# Editing a nanobody against a Francisellaceae fumarylacetoacetate hydrolase family protein

The binder covers a patch of helices and loops on a fumarylacetoacetate hydrolase family protein from Francisellaceae, a surface that mixes hydrophobic side chains with several acidic ones. All structures and outcomes here are model predictions, and experiments might show otherwise.

Target sequence: MQIDLTKSKVICVGRNYVEHIHELNNEVPDNPVIFIKPNSSITKTLKLSSKRETHYECEIVFIFDNNSNIKAVGLGLDLTDRNLQSKLKAKGLPWELAKAFDNSAVISEFVAIDSKDIAFLNFKAYKNDILIQQGSYDLMIYKPQQIIDFLQQNEISICENDLLMTGTPKGVGVVNTGDKFKIELFCRDKKILATTF

Starting nanobody: EVQLLESGGGLVQPGGSLRLSCAASGRTSSINLMAWFRQAPGKERELVSEIYSSGSTKYADSVKGRFTISRDNSKNTLYLQMNSLKPEDTAVYYCNAIRVRDFKIRIYWGQGTLVTVSS

In silico complex, binder last:
Amino acid sequence: MQIDLTKSKVICVGRNYVEHIHELNNEVPDNPVIFIKPNSSITKTLKLSSKRETHYECEIVFIFDNNSNIKAVGLGLDLTDRNLQSKLKAKGLPWELAKAFDNSAVISEFVAIDSKDIAFLNFKAYKNDILIQQGSYDLMIYKPQQIIDFLQQNEISICENDLLMTGTPKGVGVVNTGDKFKIELFCRDKKILATTF
Amino acid sequence: EVQLLESGGGLVQPGGSLRLSCAASGRTSSINLMAWFRQAPGKERELVSEIYSSGSTKYADSVKGRFTISRDNSKNTLYLQMNSLKPEDTAVYYCNAIRVRDFKIRIYWGQGTLVTVSS
């Protein structure tokens, strides 16, 4: 599916997997943790900078039509400078320097999906042939429709071909030069997308 | 608002079985997941098992194959069937529920039920 991303923004959800609730010892935020990666962050290939230690976060990615409905699904890496993110969090500062840098949203191709099938999505992610992350709709704290409703209530418009990165499960880690990622997306136990970064 | 009430704890010999129950009342329609946790004396509370609204389940490695989580939606009751019990399963077992409503996450805990596995 060919999609024009030249005007897209990337809406991201932090701490959106149930494992995070248990790790937070019941200290959860009152609302979804939302952040935006700008259009300039989008890339189709993994590109690293020697200026930072970059961590991967494998995520299910949705793309929207012109009515704020999900039209297709893909996979992505929410690349993060976790050392810098930790410093920013400790000072109560915005995360953009740790999350919104060039090439920090690594986005796959997309496959069309009906709304009735979204609840059956799951993925497996491998780094150098080793399983590193598994995620699914069931494991998400906020389901995609809840995030859509939240954004609209807060007057953050969802425009045609905007992206939603839905959060990452446990198993985040460092990206080293030469690492190869394979991520497989399943719906009702059928593989519907496979991507390599 | 959700209230959780555990029952079914007690003293059992090694190799025995118990079935824990957790009755949920109040606004149960928007519960995202339910879980069992346990806390042994002098240890941190740990996850035992989870069940999601879809019916999918997860288990801690230490209990896989011995414990079974289930939910009866008509009775709003969560169960934990514990088989082949070992002394290391001795703990207070807590029912947990996570509810997401109006974009708020609410976490509910029961008072706990004591399970003692001893000869």

Numbering is sequential along each chain, with no antibody scheme. The nanobody's CDR2 faces target D138 and L139, while CDR3 reaches from target I21 and V28 across Y142 to the helix bearing F150. Framework F37 rests on target H22. Each step edits the binder and is compared with the baseline, the best design so far.

## 1. T28L

T28L, in CDR1, leaves the prediction about level. Neither threonine nor leucine holds a steady contact with the target, so the extra hydrophobic surface has no evident partner. The starting design remains the baseline.

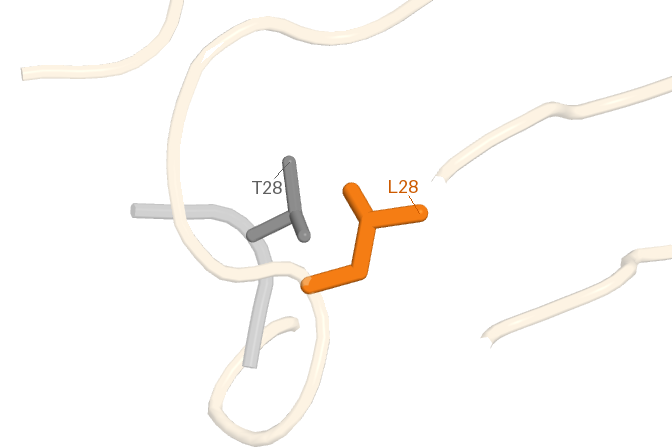
T28L has no target residue close enough to draw; close-ups show the old side chain in gray, the new in orange and target residues in blue. The close-ups each come from a single predicted structure, whose polar contacts are dashed; a bond that most other predictions lack is treated as absent in the text.

## 2. N32L

With N32L, also in CDR1, the nanobody is more likely to bind, by the model. Asparagine hydrogen-bonds to the backbone of target I141; leucine gives that up and only grazes target V18, D138, M140, I141 and K143. A nonpolar group may suit this partly greasy edge, though such light contact explains little. L32 is carried forward.

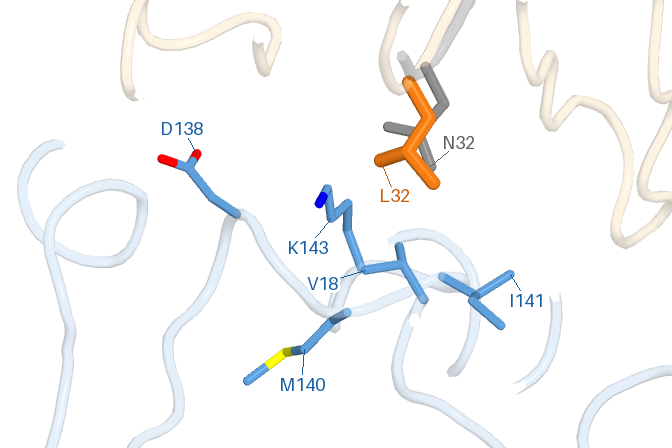
N32L beside target V18, D138, M140, I141 and K143.

## 3. K58R

K58R, in CDR2, scores about the same as the baseline. Lysine by now only brushes target E19 and L139, and arginine finds no steady partner, so there seems little to lose. The edit is not kept.

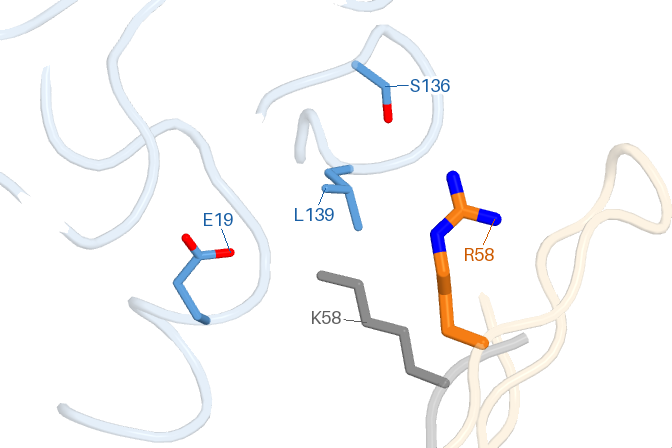
K58R with target E19, S136 and L139.

## 4. F103Y

F103Y, in CDR3, comes out ahead in the prediction. Phenylalanine lies against target Y142, I147 and F150, with its backbone hydrogen-bonded to Y142. Tyrosine keeps that bond, packs among target P32, Y142, Q146 and F150, and adds hydrogen bonds to the backbone of Q146 and F150. The hydroxyl probably anchors a ring already suited to this aromatic site. Y103 joins the baseline.

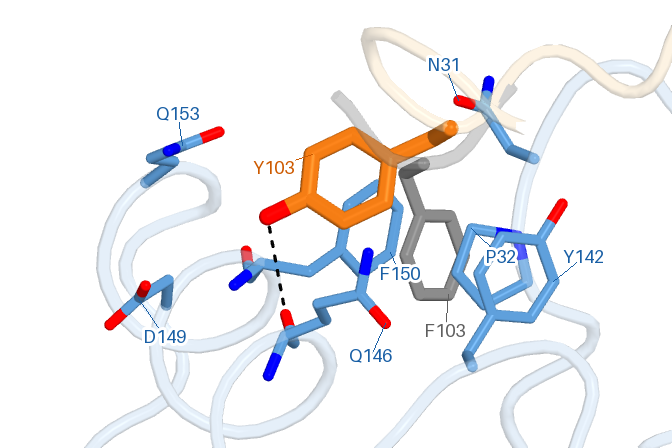
F103Y among target P32, Y142, Q146 and F150.

## 5. Y52R/I98V

Y52R in CDR2 and I98V in CDR3 together score below the baseline. Position 52 still meets target L139 and position 98 still meets target I21, although binder I105 loses touch with I21. Either the lost ring or the shorter aliphatic side chain could be responsible. Both edits are dropped.

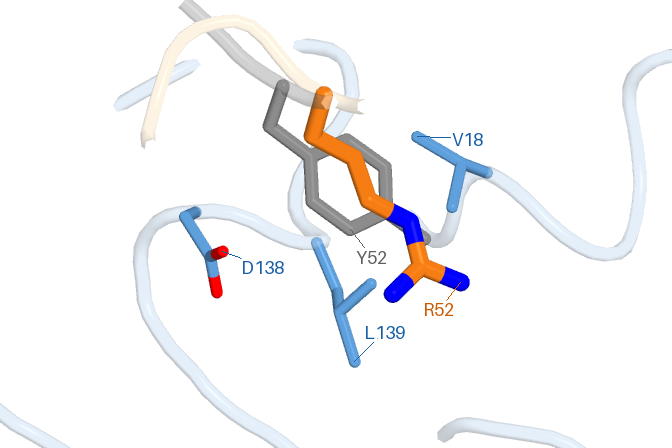
Y52R near target V18, D138 and L139.

## 6. Y103S

Y103S makes the nanobody far less likely to bind, by the model, which can no longer place it with confidence. Serine has a hydroxyl but lacks the ring that lies against target P32, Y142 and F150, so bulk and reach appear essential. The baseline keeps tyrosine.

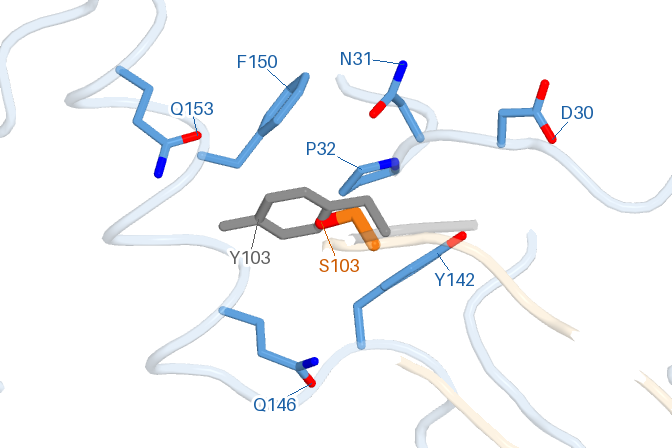
Y103S with target P32, Y142, Q146 and F150.

## 7. Y52K

Y52K falls far behind in the prediction. Lysine retains tyrosine's contact with target L139 and also lies against D138, without forming a salt bridge there. Elsewhere, binder R106 even gains a salt bridge to target D30. The contacts do not explain the drop; perhaps a flexible, charged chain covers L139 less well than a ring. Y52 stays.

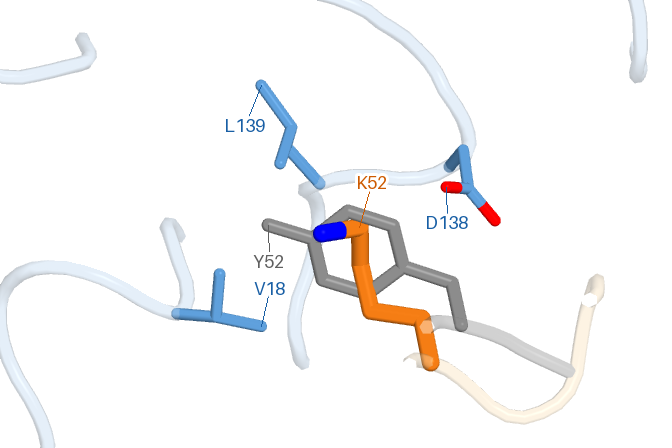
Y52K near target V18, D138 and L139.

## 8. Y52K/I105T

Y52K combined with I105T, in CDR3, scores far below the baseline, and no reliable pose emerges. Threonine puts a polar group where isoleucine touches target I21, V28, I141 and Y142, which looks unfavorable. But Y52K alone already costs heavily, so threonine's share is unknown. Neither is kept.

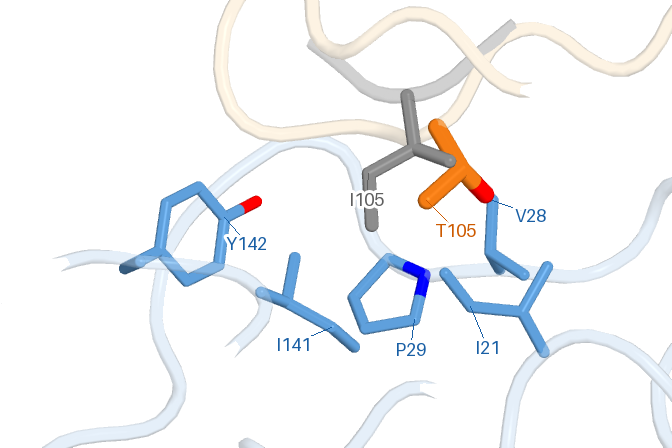
I105T, with the variant laid onto the earlier design's pose, among target I21, V28, I141 and Y142.

## 9. L32E/Y103M

The L32E/Y103M variant is much less likely to bind, by the model. Glutamate merely brushes target K143, losing leucine's light hydrophobic contacts. Methionine packs against target I34, Y142 and F150 and keeps the backbone bond to Y142, but cannot make tyrosine's hydrogen bonds to Q146 and F150. Either change could hurt, and the baseline stands.

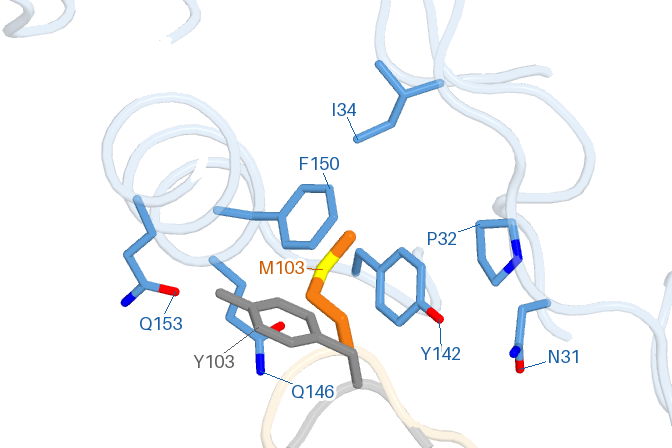
Y103M with target P32, I34, Y142, Q146 and F150.

## 10. Y52F/S56N

Y52F/S56N, both in CDR2, scores above the baseline. Phenylalanine keeps the ring against target L139 and also packs on D138, while asparagine takes over serine's hydrogen bond to D138. The pair preserves a nonpolar face for the leucine and a donor for the aspartate. Neither can take sole credit, and both are carried forward.

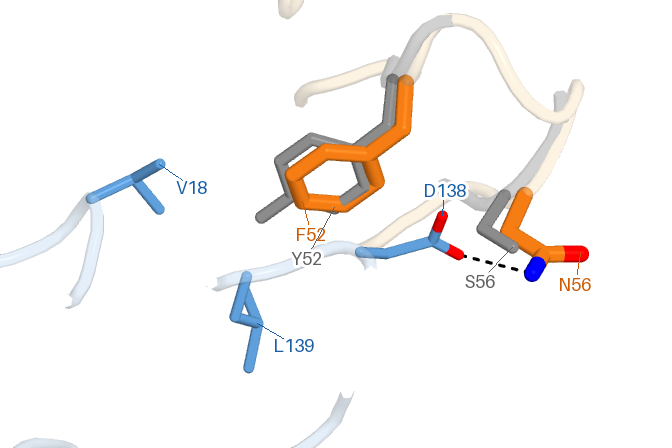
Y52F/S56N near target V18, D138 and L139.

## 11. L32N/Y103F

L32N/Y103F, which restores two starting residues, comes out behind in the prediction. Asparagine regains its hydrogen bond to the backbone of target I141. Phenylalanine packs against target P32, D149, F150 and Q153 but lacks the bonds to the Q146 and F150 backbone. This agrees with steps 2 and 4, and L32 and Y103 remain.

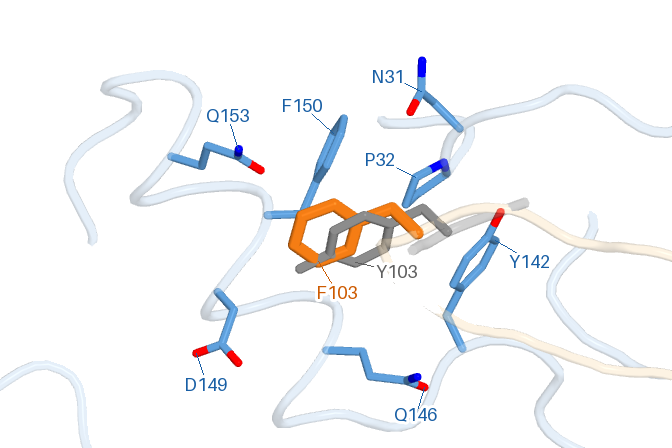
Y103F with target P32, Y142, Q146, D149, F150 and Q153.

## 12. S54E

S54E, in CDR2, puts the design far below the baseline in the prediction. Serine hydrogen-bonds to target D138, whereas glutamate brings its own negative charge close to that carboxylate. Trading a hydrogen bond for repulsion is the likely cause. Serine is retained.

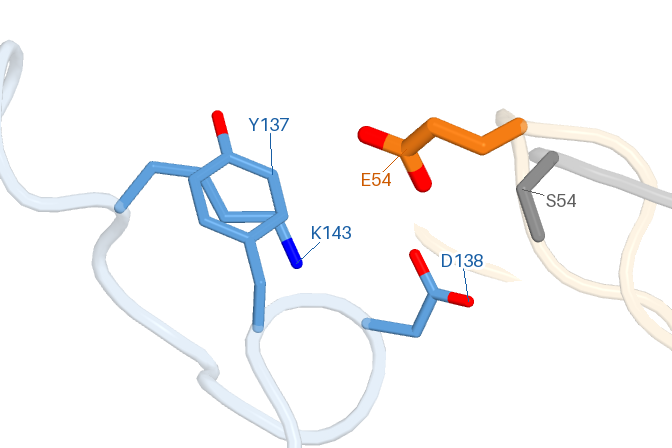
S54E beside target Y137, D138 and K143.

## 13. I98F/Y103N/I107S

With I98F/Y103N/I107S, all in CDR3, the model finds binding far less likely and settles on no dependable pose. The edits replace both isoleucines that lean on target I21, one with a bulky ring and one with a small polar group, and remove the tyrosine next to target F150. Step 6 suggests that losing tyrosine could suffice, but the effects cannot be separated. All are discarded.

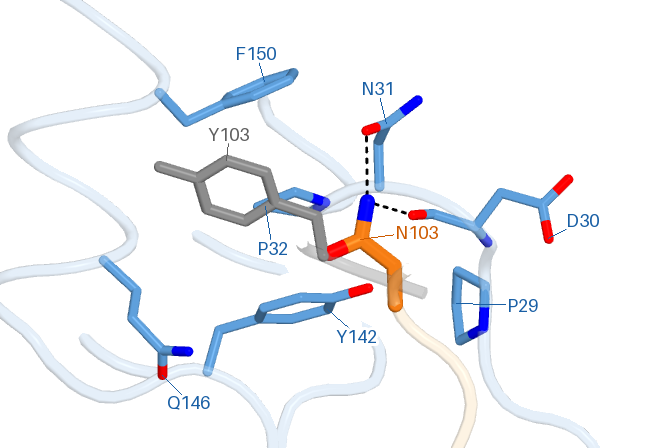
Y103N with target P32, Y142, Q146 and F150.

## 14. F52L

F52L comes out behind in the prediction. Leucine touches target D138 and L139 just as phenylalanine does, so the contacts alone give no reason. Taken with the lysine and arginine variants, the result suggests that this spot prefers a flat aromatic face, and that hydrophobicity is not enough. F52 stays.

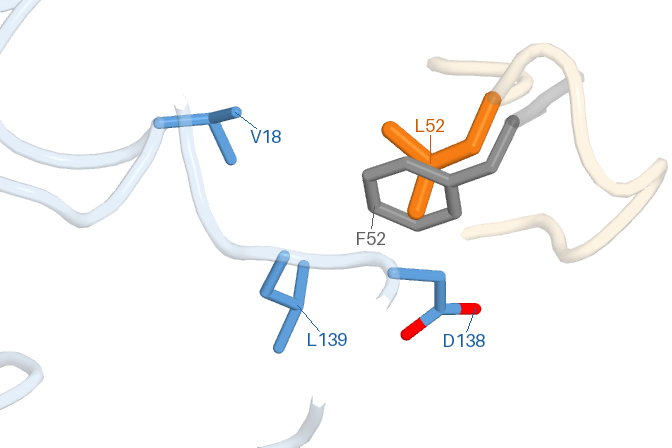
F52L near target V18, D138 and L139.

## 15. T28L/K58R/I105V

T28L/K58R/I105V is more likely to bind than the baseline, by the model. L28 still has no steady target contact, while R58 now packs against target L139, which lysine only brushes. Valine keeps isoleucine's contacts with target I21 and V28 but gives up I141 and Y142. T28L and K58R each made little difference on earlier baselines, which hints at valine or the combination, but I105V is never tested alone. All three are carried forward.

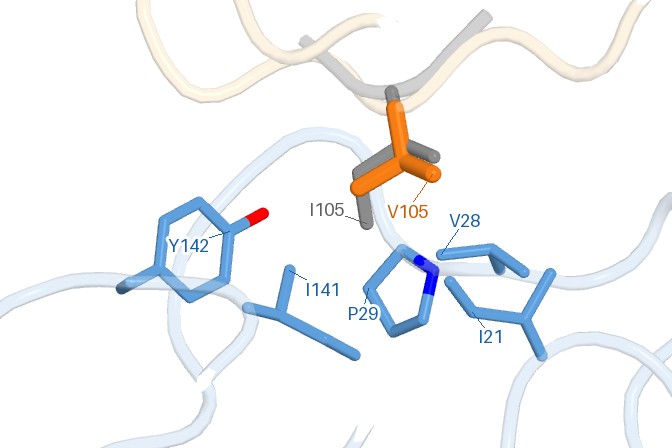
I105V with target I21, V28, P29, I141 and Y142.

## 16. L32Y/N96K

L32Y/N96K scores far below the baseline. Tyrosine engages more than leucine does, packing against target V18, M140 and I141 and hydrogen-bonding to the backbone of D138 and L139. In CDR3, K96 grazes target I21 and H22, where asparagine has no steady contact. These added contacts do not explain the loss; crowding by the ring or partial burial of the lysine charge might. Neither edit is kept.

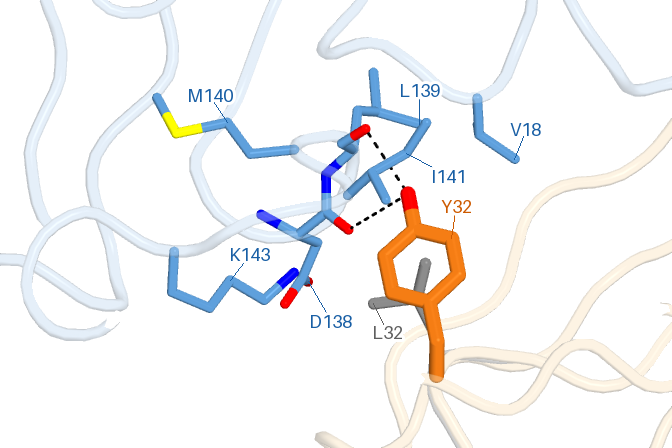
L32Y among target V18, D138, L139, M140, I141 and K143.

## What this target wants from a binder

The best design comes from step 15 and carries T28L/N32L/Y52F/S56N/K58R/F103Y/I105V. It comes out far ahead of the start in the prediction, with a confidently modelled interface.

Best nanobody: EVQLLESGGGLVQPGGSLRLSCAASGRLSSILLMAWFRQAPGKERELVSEIFSSGNTRYADSVKGRFTISRDNSKNTLYLQMNSLKPEDTAVYYCNAIRVRDYKVRIYWGQGTLVTVSS

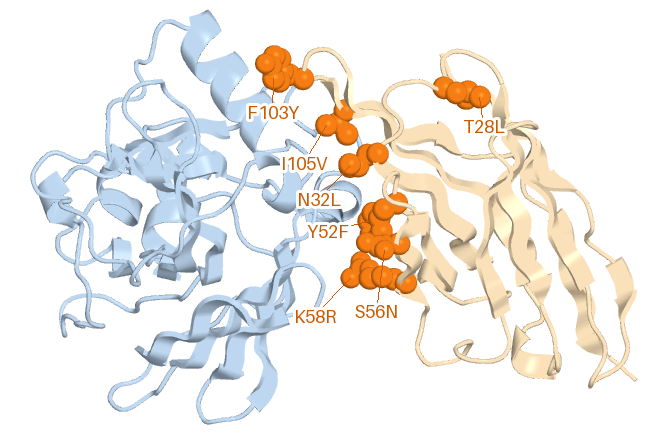
The whole final complex, with the target pale blue, the binder pale orange and side chains that differ from the start as orange spheres.

The predictions favor an aromatic ring at each of two binder positions. At 103, tyrosine does best, packing among target P32, Y142 and F150 while hydrogen-bonding to the backbone of Q146 and F150. At 52, a ring covers target L139, with R58 alongside. Neighboring target D138 is served by neutral hydrogen-bond donors, binder S54 and N56.

The remaining contacts are largely nonpolar. Binder I98, V105 and I107 gather around target I21, and binder L33, F37 and V100 meet target V18, H22 and Y142 respectively, though none of these positions is varied alone. At binder position 32, the model prefers leucine to asparagine despite its light contact.

The predictions argue against a small polar residue at binder position 103, lysine or leucine at 52, and negative charge at 54 beside target D138. They also caution against judging an edit by added contacts alone, since a variant can touch more of this target and still fall behind.